# Side-chain swaps in an antibody Fv against a Pseudomonas LuxR-family regulator

The target was a LuxR-family regulatory protein from Pseudomonas, possibly a single domain of it.

Target sequence: MEFVTYGSLFGKLGSILAERELQCLLAIANGDTDKEVAKRDGVSPRSIKGRIESAMHKLGVFKRAALVAEAMRLGLIGFSCNMTPSPQQNHDQDSHDGVFLA

Starting Fv, numbered sequentially along each chain: VH: QVQLVQSGAEVKKPGASVKVSCKGSGYIFTTYFIHWVRQAPGQRLEWIGEILPKFGSRSYNQKFKGRVTLTVDISASTAYMELSSLRSEDTAVYYCARLVFQYGGGVAFDVWGQGTLVTVSS VL: DVVMTQSPLSLPVTPGEPASISCRSSQSLLRGNRMTFLNWYLQKPGQSPQLLIYGASNRASGVPDRFSGSGSGTDFTLKISRVEAEDVGVYYCMQLRRTPITFGQGTKVEIK

A model of the two together, with the target as the first chain:
């Protein structure tokens, strides 16, 4: 069982979503725009849009909000636990203002 | 109440197959992974595999790949684990368990079936 | 595979006294700085396992506050502040950071 993390969220690999799709979904669920994700990943915004559309097709939904909701319902993504203090006690605020309730 | 109810004990001969059922109730069956775990006498709990019922997507412990098949019947809210080419070392209690993303973070098996004893003997 | 090692394997206790169980993983169970993929389960005699602790330190719903988990990375501890008779059984740590999911050997807690 493999997981990816992004900000306040994590996602489960090894099911219906490819790793790049899941990573994009986590970023969007954290409130990133396609442009922000594209810049970070070194790809075009069109590529990010394509990954999200593929994820929507795979989960049988037609809007991004529905994609995030369905992914949470299926247990493909969920909230990270604030478990351990890091050596630095910084809040990670740069990309995580979109915390979702599960 | 969320429950996983498994089929009854089975006695099998070496070389046979067994199919254990796990019926979920009290929740939306299709949207949670079902995992399978076994415990042979005096041995550790051992993970077998997982299935997401909505899509039938599966992952197996490599140790069992080729001998185990996980399936679901969505209309019956039931998951199945079939283990073929049985050997005496497959004698164990077999459990199904629901995987849940926990509130506040984390992932766990929150509900387990009661277990199904499979005995493989000549 | 991630190897999970518990100690002790047998733990006789007197009711009302504390108990402590150690679990060590052969690889880090921390993903990023936020997620630790370590759970504790109790298997009471004649029952299936039940969740006690998730994410190394979070009590599952309905678990008494005498149970606590701590640790990070590779070294983890389950503590019972005051053991009660109903706490007897086999305690397992489990990792789900990497496939296959693996369990510790179990620690049998019993009343002496």
């Amino acid at each position: 069982m493999e997981f990816v993390t992004y900000g306040s969220l994590f996602g489960k690999l090894g099911s219906i979503l490819a790793e790049r799709e899941l990573q994009c979904l986590l970023a969007i669920a954290n409130g990133d725009t396609d442009k922000e994700v594209a810049k970070r990943d070194g790809v075009s915004p069109r590529s990010i849009k394509g990954r999200i559309e593929s994820a929507m097709h795979k989960l049988g939904v037609f809007k991004r909000a529905a994609l995030v909701a369905e992914a949470m319902r299926l247990g493909l993504i969920g909230f990270s636990c604030n478990m351990t203090p890091s050596p630095q006690q910084n809040h990670d605020q740069d990309s995580h203002d979109g915390v979702f309730l599960a | 109440q969320v429950q996983l109810v498994q089929s009854g004990a089975e006695v099998k001969k070496p070389g046979a197959s067994v199919k254990v059922s796990c019926k979920g109730s009290g929740y939306i069956f299709t949207t949670y992974f079902i995992h399978w775990v076994r415990q042979a006498p005096g041995q550790r709990l051992e993970w077998i595999g997982e299935i997401l019922p909505k899509f039938g997507s599966r992952s197996y412990n490599q140790k069992f790949k080729g001998r185990v098949t996980l399936t679901v019947d969505i209309s019956a809210s039931t998951a199945y684990m079939e283990l073929s080419s049985l050997r005496s070392e497959d004698t164990a209690v077999y459990y199904c368990a629901r995987l849940v993303f926990q509130y506040g973070g984390g992932v766990a098996f929150d509900v387990w079936g009661q277990g199904t004893l499979v005995t493989v003997s000549s | 595979d991630v190897v999970m090692t518990q100690s002790p394997l047998s733990l006789p206790v007197t009711p009302g006294e504390p108990a402590s169980i150690s679990c060590r993983s052969s690889q880090s169970l921390l993903r990023g700085n936020r997620m630790t993929f370590l759970n504790w389960y109790l298997q009471k005699p004649g029952q299936s396992p039940q969740l006690l602790i998730y994410g190394a330190s979070n009590r599952a719903s309905g678990v008494p506050d005498r149970f606590s988990g701590s640790g990070s990375g590779t070294d983890f501890t389950l503590k019972i502040s005051r053991v009660e008779a109903e706490d007897v059984g086999v305690y397992y740590c489990m990792q789900l950071r990497r496939t296959p999911i693996t369990f510790g050997q179990g620690t049998k807690v019993e009343i002496k």

Every structure and binding outcome here was predicted by a model, and none was measured in an assay.

## Round 1: light Leu96Arg

The complex bearing light Leu96Arg was predicted to be far looser than with the starting design, which stayed the parent. In CDR-L3, Leu96 had packed against target Phe3. The variant could not be placed reliably, so a poor fit between a charged side chain and that aromatic ring was only an inference.

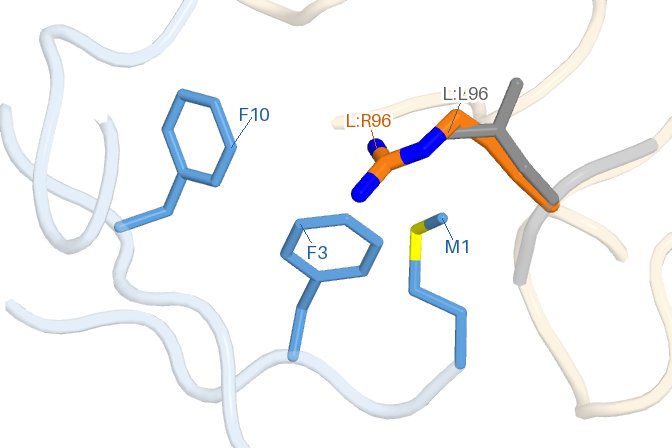
Light Leu96Arg laid onto the parent's pose, with the old side chain gray, the new one orange and target Met1, Phe3 and Phe10 blue. These views use one predicted model apiece and draw its polar contacts as dashes; the text counts only contacts that most of the models share.

## Round 2: light Arg97Leu

As a result of light Arg97Leu, predicted affinity increased. Arginine had only grazed target Met1 and Glu2, whereas leucine formed a backbone-to-backbone hydrogen bond with Glu2. The binder shifted, and light Leu96 left target Phe3. Since the new bond used no side-chain atoms, leucine probably helped by changing how CDR-L3 sat. This variant became the parent.

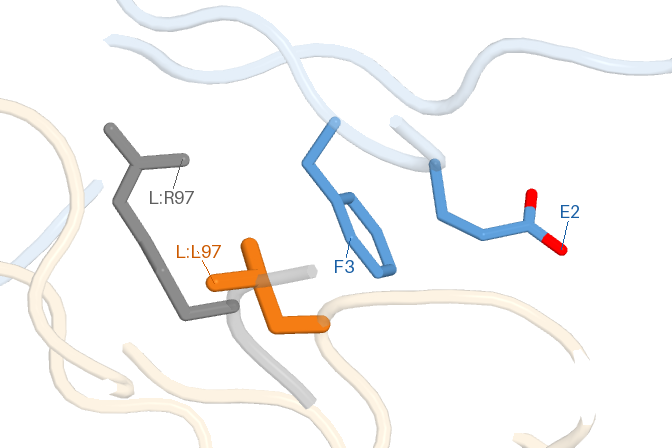
Light Arg97Leu beside target Glu2 and Phe3.

## Round 3: light Thr99Lys

Following light Thr99Lys, the modelled complex showed impaired binding. Threonine had no persistent contact in this parent. Lysine lay against target Glu2 and formed a salt bridge with it, but heavy Phe33 lost its packing with target Leu76. The new charge pair may not have repaid that loss, and the swap was dropped.

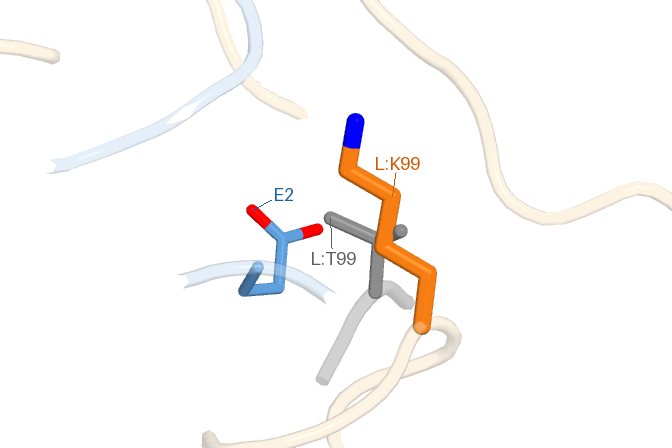
Light Thr99Lys beside target Glu2.

## Round 4: heavy Thr31Ala

According to the model, heavy Thr31Ala likely diminished binding sharply. In CDR-H1, threonine had rested against target Arg73 and Leu74, both in a helix. Alanine scarcely reached them or Gly75, and the pose moved, suggesting that a lone methyl group was too short to support this contact. The parent was kept.

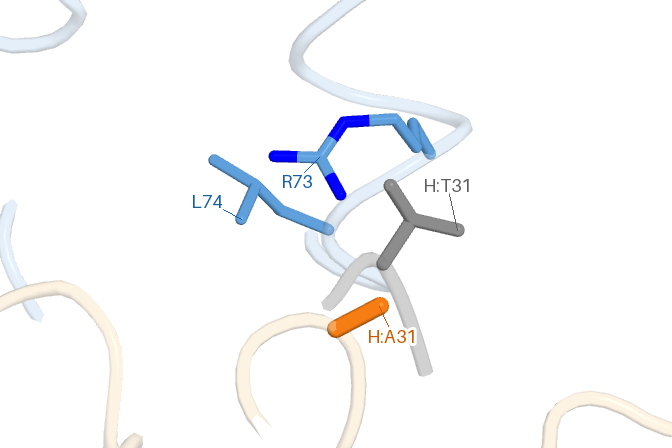
Heavy Thr31Ala with target Arg73 and Leu74.

## Round 5: heavy Thr30Ser

With heavy Thr30Ser in place, the target was predicted to be engaged about as well as by the parent. Threonine had only brushed target Leu74, and serine made no lasting contact, so the missing methyl apparently mattered little. The swap was not carried forward.

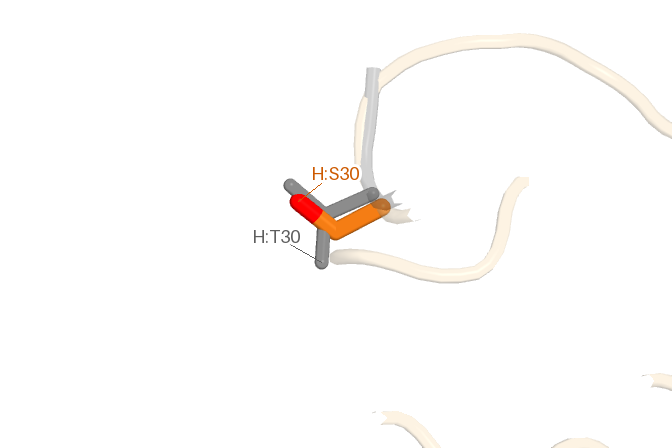
Heavy Thr30Ser, with no target residue near enough to draw.

## Round 6: heavy Thr31Asp + heavy Val107Pro

The complex bearing heavy Thr31Asp + Val107Pro was predicted to be much looser than with the parent. Thr31 had packed against target Arg73 and Leu74, and Val107, in CDR-H3, against target Phe3 and Phe10. No dependable pose emerged. Proline restricts the backbone and might have distorted the loop, but this round could not separate the swaps. The pair was discarded.

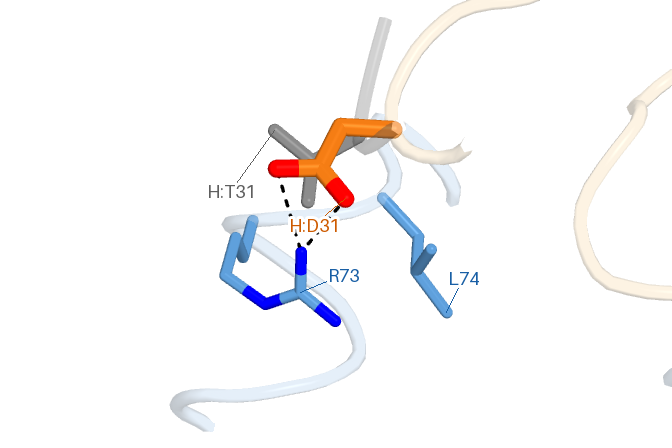
Heavy Thr31Asp with target Arg73 and Leu74.

## Round 7: light Arg31His

As a result of light Arg31His, computed affinity decreased. In CDR-L1, arginine had hydrogen-bonded to the backbone of target Phe3 and lain against Thr5. Histidine kept that bond and packed with target Met1, Phe3 and Thr5. Light Arg34 also gained a bond to the target Gly7 backbone, and light Phe37 reached target Phe10. These contacts did not explain the decline, and the parent stood.

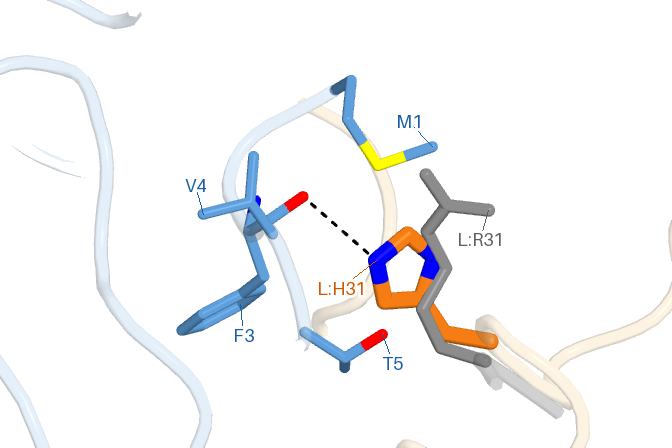
Light Arg31His with target Met1, Phe3, Val4 and Thr5, the parent laid onto the new pose.

## Round 8: heavy Phe55Ser + heavy Asp110Asn

Following heavy Phe55Ser + Asp110Asn, the complex showed severely impaired binding in the prediction. In CDR-H2, Phe55 had covered a hydrophobic patch of target Ile16, Leu59 and Leu74, whereas serine merely skimmed Gly14 and Ile16. Heavy position 110 went from no stable contact to a glancing one with target Asp94.

The binder moved, with heavy Thr31 and Tyr32 gaining bonds to the target backbone. Heavy Thr31 lost its packing with target Arg73, heavy Phe33 left target Leu76, and the salt bridge from heavy Lys54 to target Glu70 broke. Removing the aromatic ring was the more plausible cause, though it was not isolated. Neither swap was kept.

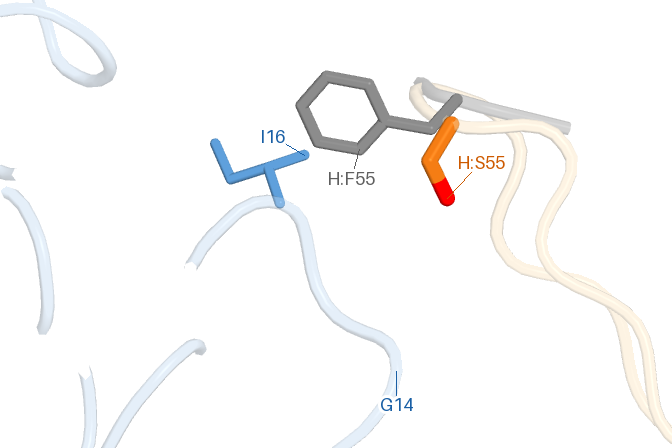
Heavy Phe55Ser with target Gly14 and Ile16, the parent laid onto the new pose.

## Round 9: heavy Gly106Phe

The model indicated that heavy Gly106Phe likely diminished binding. This CDR-H3 glycine had lightly touched target Phe10 and Phe79, yet the added ring found no steady partner. The pose shifted, and heavy Phe101 came away from target Gly78. The loop may have needed glycine's small size or flexibility, and the parent was retained.

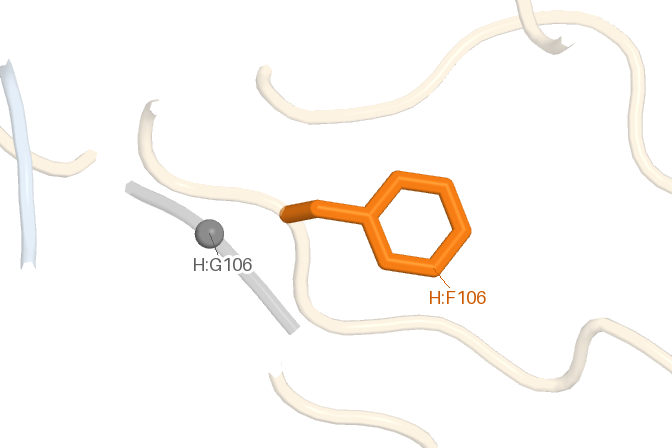
Heavy Gly106Phe, with no target residue close enough to show.

## Round 10: heavy Thr31Asp

With heavy Thr31Asp alone in place, the target was predicted to be engaged better than by the parent. Aspartate gave up threonine's packing with target Leu74 but stayed against Arg73 and formed a salt bridge with it. The backbone of heavy Arg58 also bonded to target Ser15. Charge pairing probably drove the gain, and the result implicated Val107Pro, alone or in combination, in round 6. This variant became the parent.

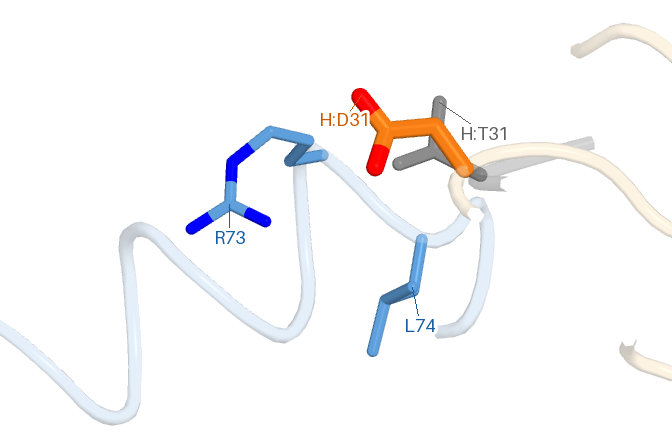
Heavy Thr31Asp beside target Arg73 and Leu74.

## Round 11: heavy Asp31Ile

The complex bearing heavy Asp31Ile was expected to be far looser than with the parent. Isoleucine packed against target Arg73 and Leu74 but could not form the salt bridge. Heavy Phe33 lost target Leu76 and heavy Arg58 lost target Ser15, although heavy Gly106 gained a backbone bond with target Phe79. Hydrophobic bulk seemed a poor substitute for charge here, and aspartate stayed.

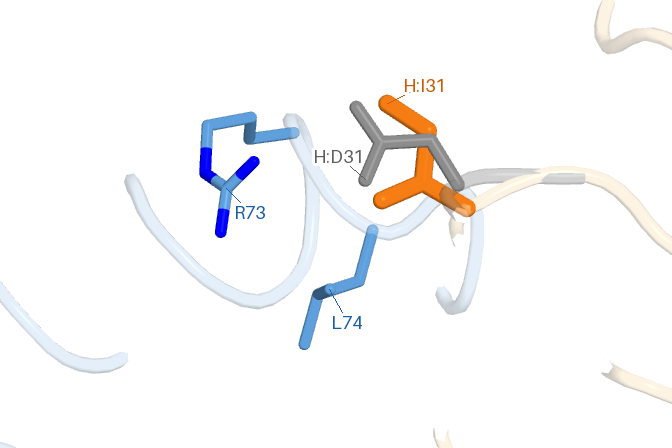
Heavy Asp31Ile with target Arg73 and Leu74, the parent laid onto the new pose.

## Round 12: light Arg31Leu + light Thr99Asn

As a result of light Arg31Leu + Thr99Asn, predicted affinity increased. Leucine surrendered arginine's bond to the target Phe3 backbone but extended the packing from Met1 and Thr5 to include Phe3 and Val4. Asparagine lay against target Glu2 and hydrogen-bonded to it, where threonine had hardly reached.

Heavy Phe33 and Ser57 gained contacts with target Ser15 as heavy Arg58 lost its own, and heavy Ser59 bonded to the target Gly14 backbone. A closer fit along the target's N-terminal stretch may have helped, but neither swap could be credited alone. Both entered the parent.

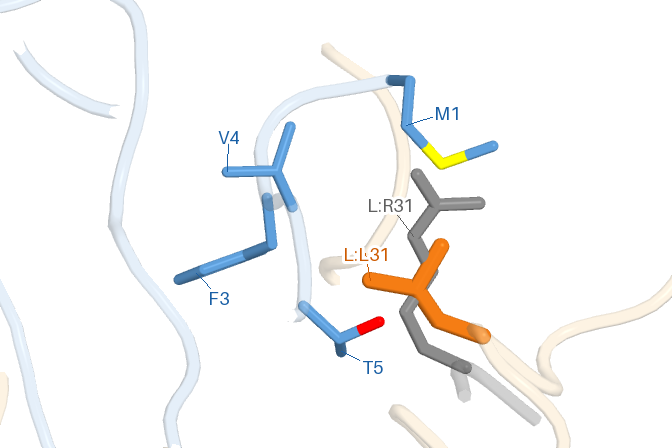
Light Arg31Leu with target Met1, Phe3, Val4 and Thr5.

## Round 13: light Met35Ile

Following light Met35Ile, the modelled complex showed impaired binding. Both side chains at this CDR-L1 position packed against target Phe10 and Ser80, and light Phe37 gained contact with Phe10. The contacts left the decline unexplained, and methionine was retained.

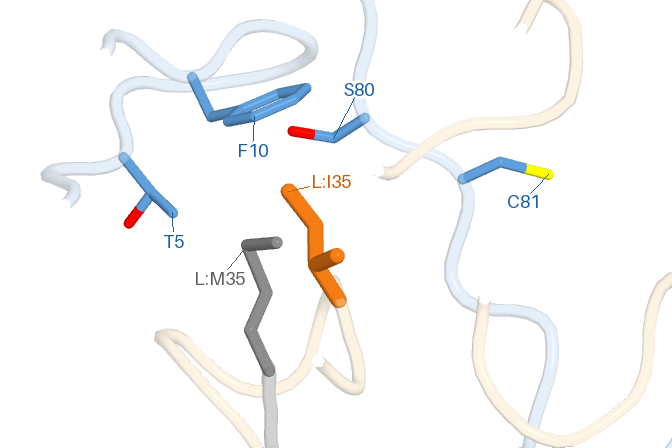
Light Met35Ile with target Thr5, Phe10, Ser80 and Cys81.

## Round 14: heavy Lys54Asp

By the model's account, heavy Lys54Asp likely diminished binding greatly. In CDR-H2, lysine had formed a salt bridge with target Glu70 while sitting near the like-charged Arg73. Aspartate reversed this, pairing with Arg73 beside the like-charged Glu70, and kept the Leu74 packing. Heavy Ser57 and Ser59 lost their bonds to target Ser15 and Gly14. With heavy Asp31 already serving target Arg73, a second acid perhaps added too little to replace the Glu70 bridge. The swap was dropped.

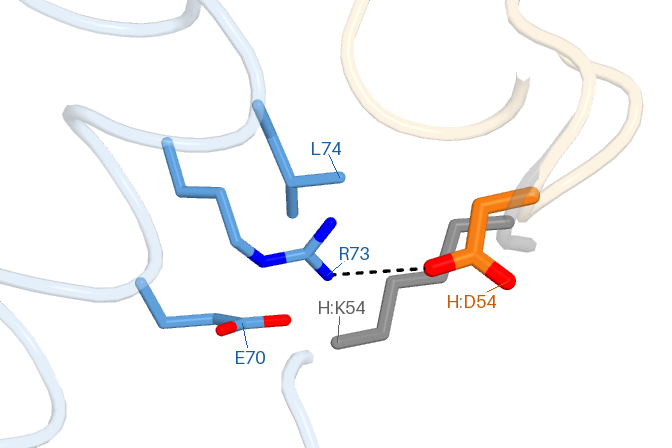
Heavy Lys54Asp with target Glu70, Arg73 and Leu74.

## Round 15: heavy Phe33Gln + heavy Gly104Trp

With heavy Phe33Gln + Gly104Trp in place, the target was predicted to be engaged far worse than by the parent. In CDR-H1, Phe33 had packed against target Lys12, Ser15 and Leu76, of which glutamine kept only Lys12. In CDR-H3, glycine had grazed target Ser80, Cys81 and Asn82, and tryptophan only brushed Cys81 and Met83. Lost aromatic packing, added loop bulk or both could have been responsible. Neither swap was kept.

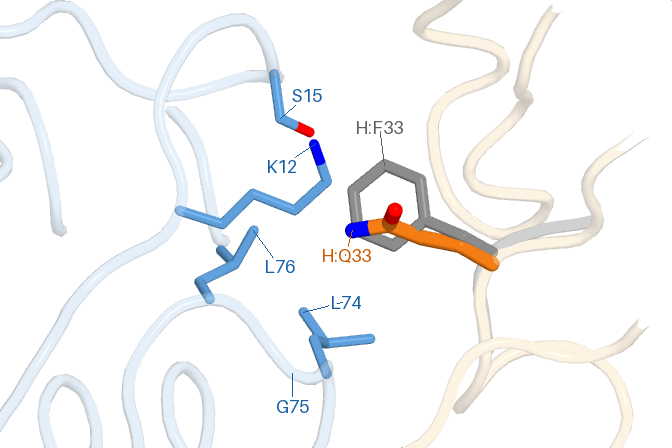
Heavy Phe33Gln with target Lys12, Ser15, Leu74, Gly75 and Leu76.

## The final design and what the predictions favored

The best design carried heavy Thr31Asp and light Arg31Leu + Arg97Leu + Thr99Asn. It was predicted to bind far better than the start, with a confidently modelled interface.

Final Fv: VH: QVQLVQSGAEVKKPGASVKVSCKGSGYIFTDYFIHWVRQAPGQRLEWIGEILPKFGSRSYNQKFKGRVTLTVDISASTAYMELSSLRSEDTAVYYCARLVFQYGGGVAFDVWGQGTLVTVSS VL: DVVMTQSPLSLPVTPGEPASISCRSSQSLLLGNRMTFLNWYLQKPGQSPQLLIYGASNRASGVPDRFSGSGSGTDFTLKISRVEAEDVGVYYCMQLLRNPITFGQGTKVEIK

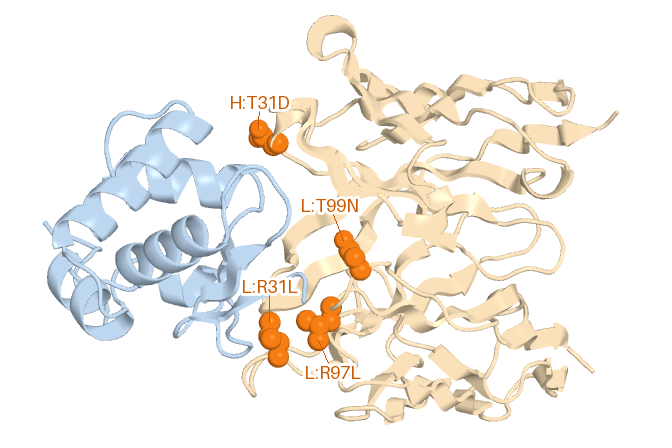
The whole final complex, with the target pale blue, the binder pale orange and side chains that differ from the start as orange spheres.

Against the target helix, the predictions favored matched charges: an acid at heavy 31 for target Arg73 and a lysine at heavy 54 for target Glu70. Heavy Glu50, never varied, paired with target Lys12. Aromatic rings carried much of the packing, with heavy Phe55 on target Ile16, Leu59 and Leu74, heavy Phe33 on target Lys12, Ser15 and Leu76, and heavy Phe101, also unvaried, on target Phe10 and Gly75 through Gly78. Heavy Val107 covered target Phe3 and Phe10.

Along the target's N-terminus, the predictions favored light Leu97 and, tested together, a hydrophobic Leu31 and a neutral, hydrogen-bonding Asn99. Methionine was preferred to isoleucine at light 35.

They disfavored arginine at light 96, lysine at light 99, histidine at light 31, alanine or isoleucine at heavy 31, aspartate at heavy 54 and phenylalanine at heavy 106. Paired swaps also cautioned against polar replacements for heavy Phe33 or Phe55, and against proline at heavy 107. A new salt bridge or extra packing did not by itself ensure better predicted binding, especially when contacts elsewhere were lost.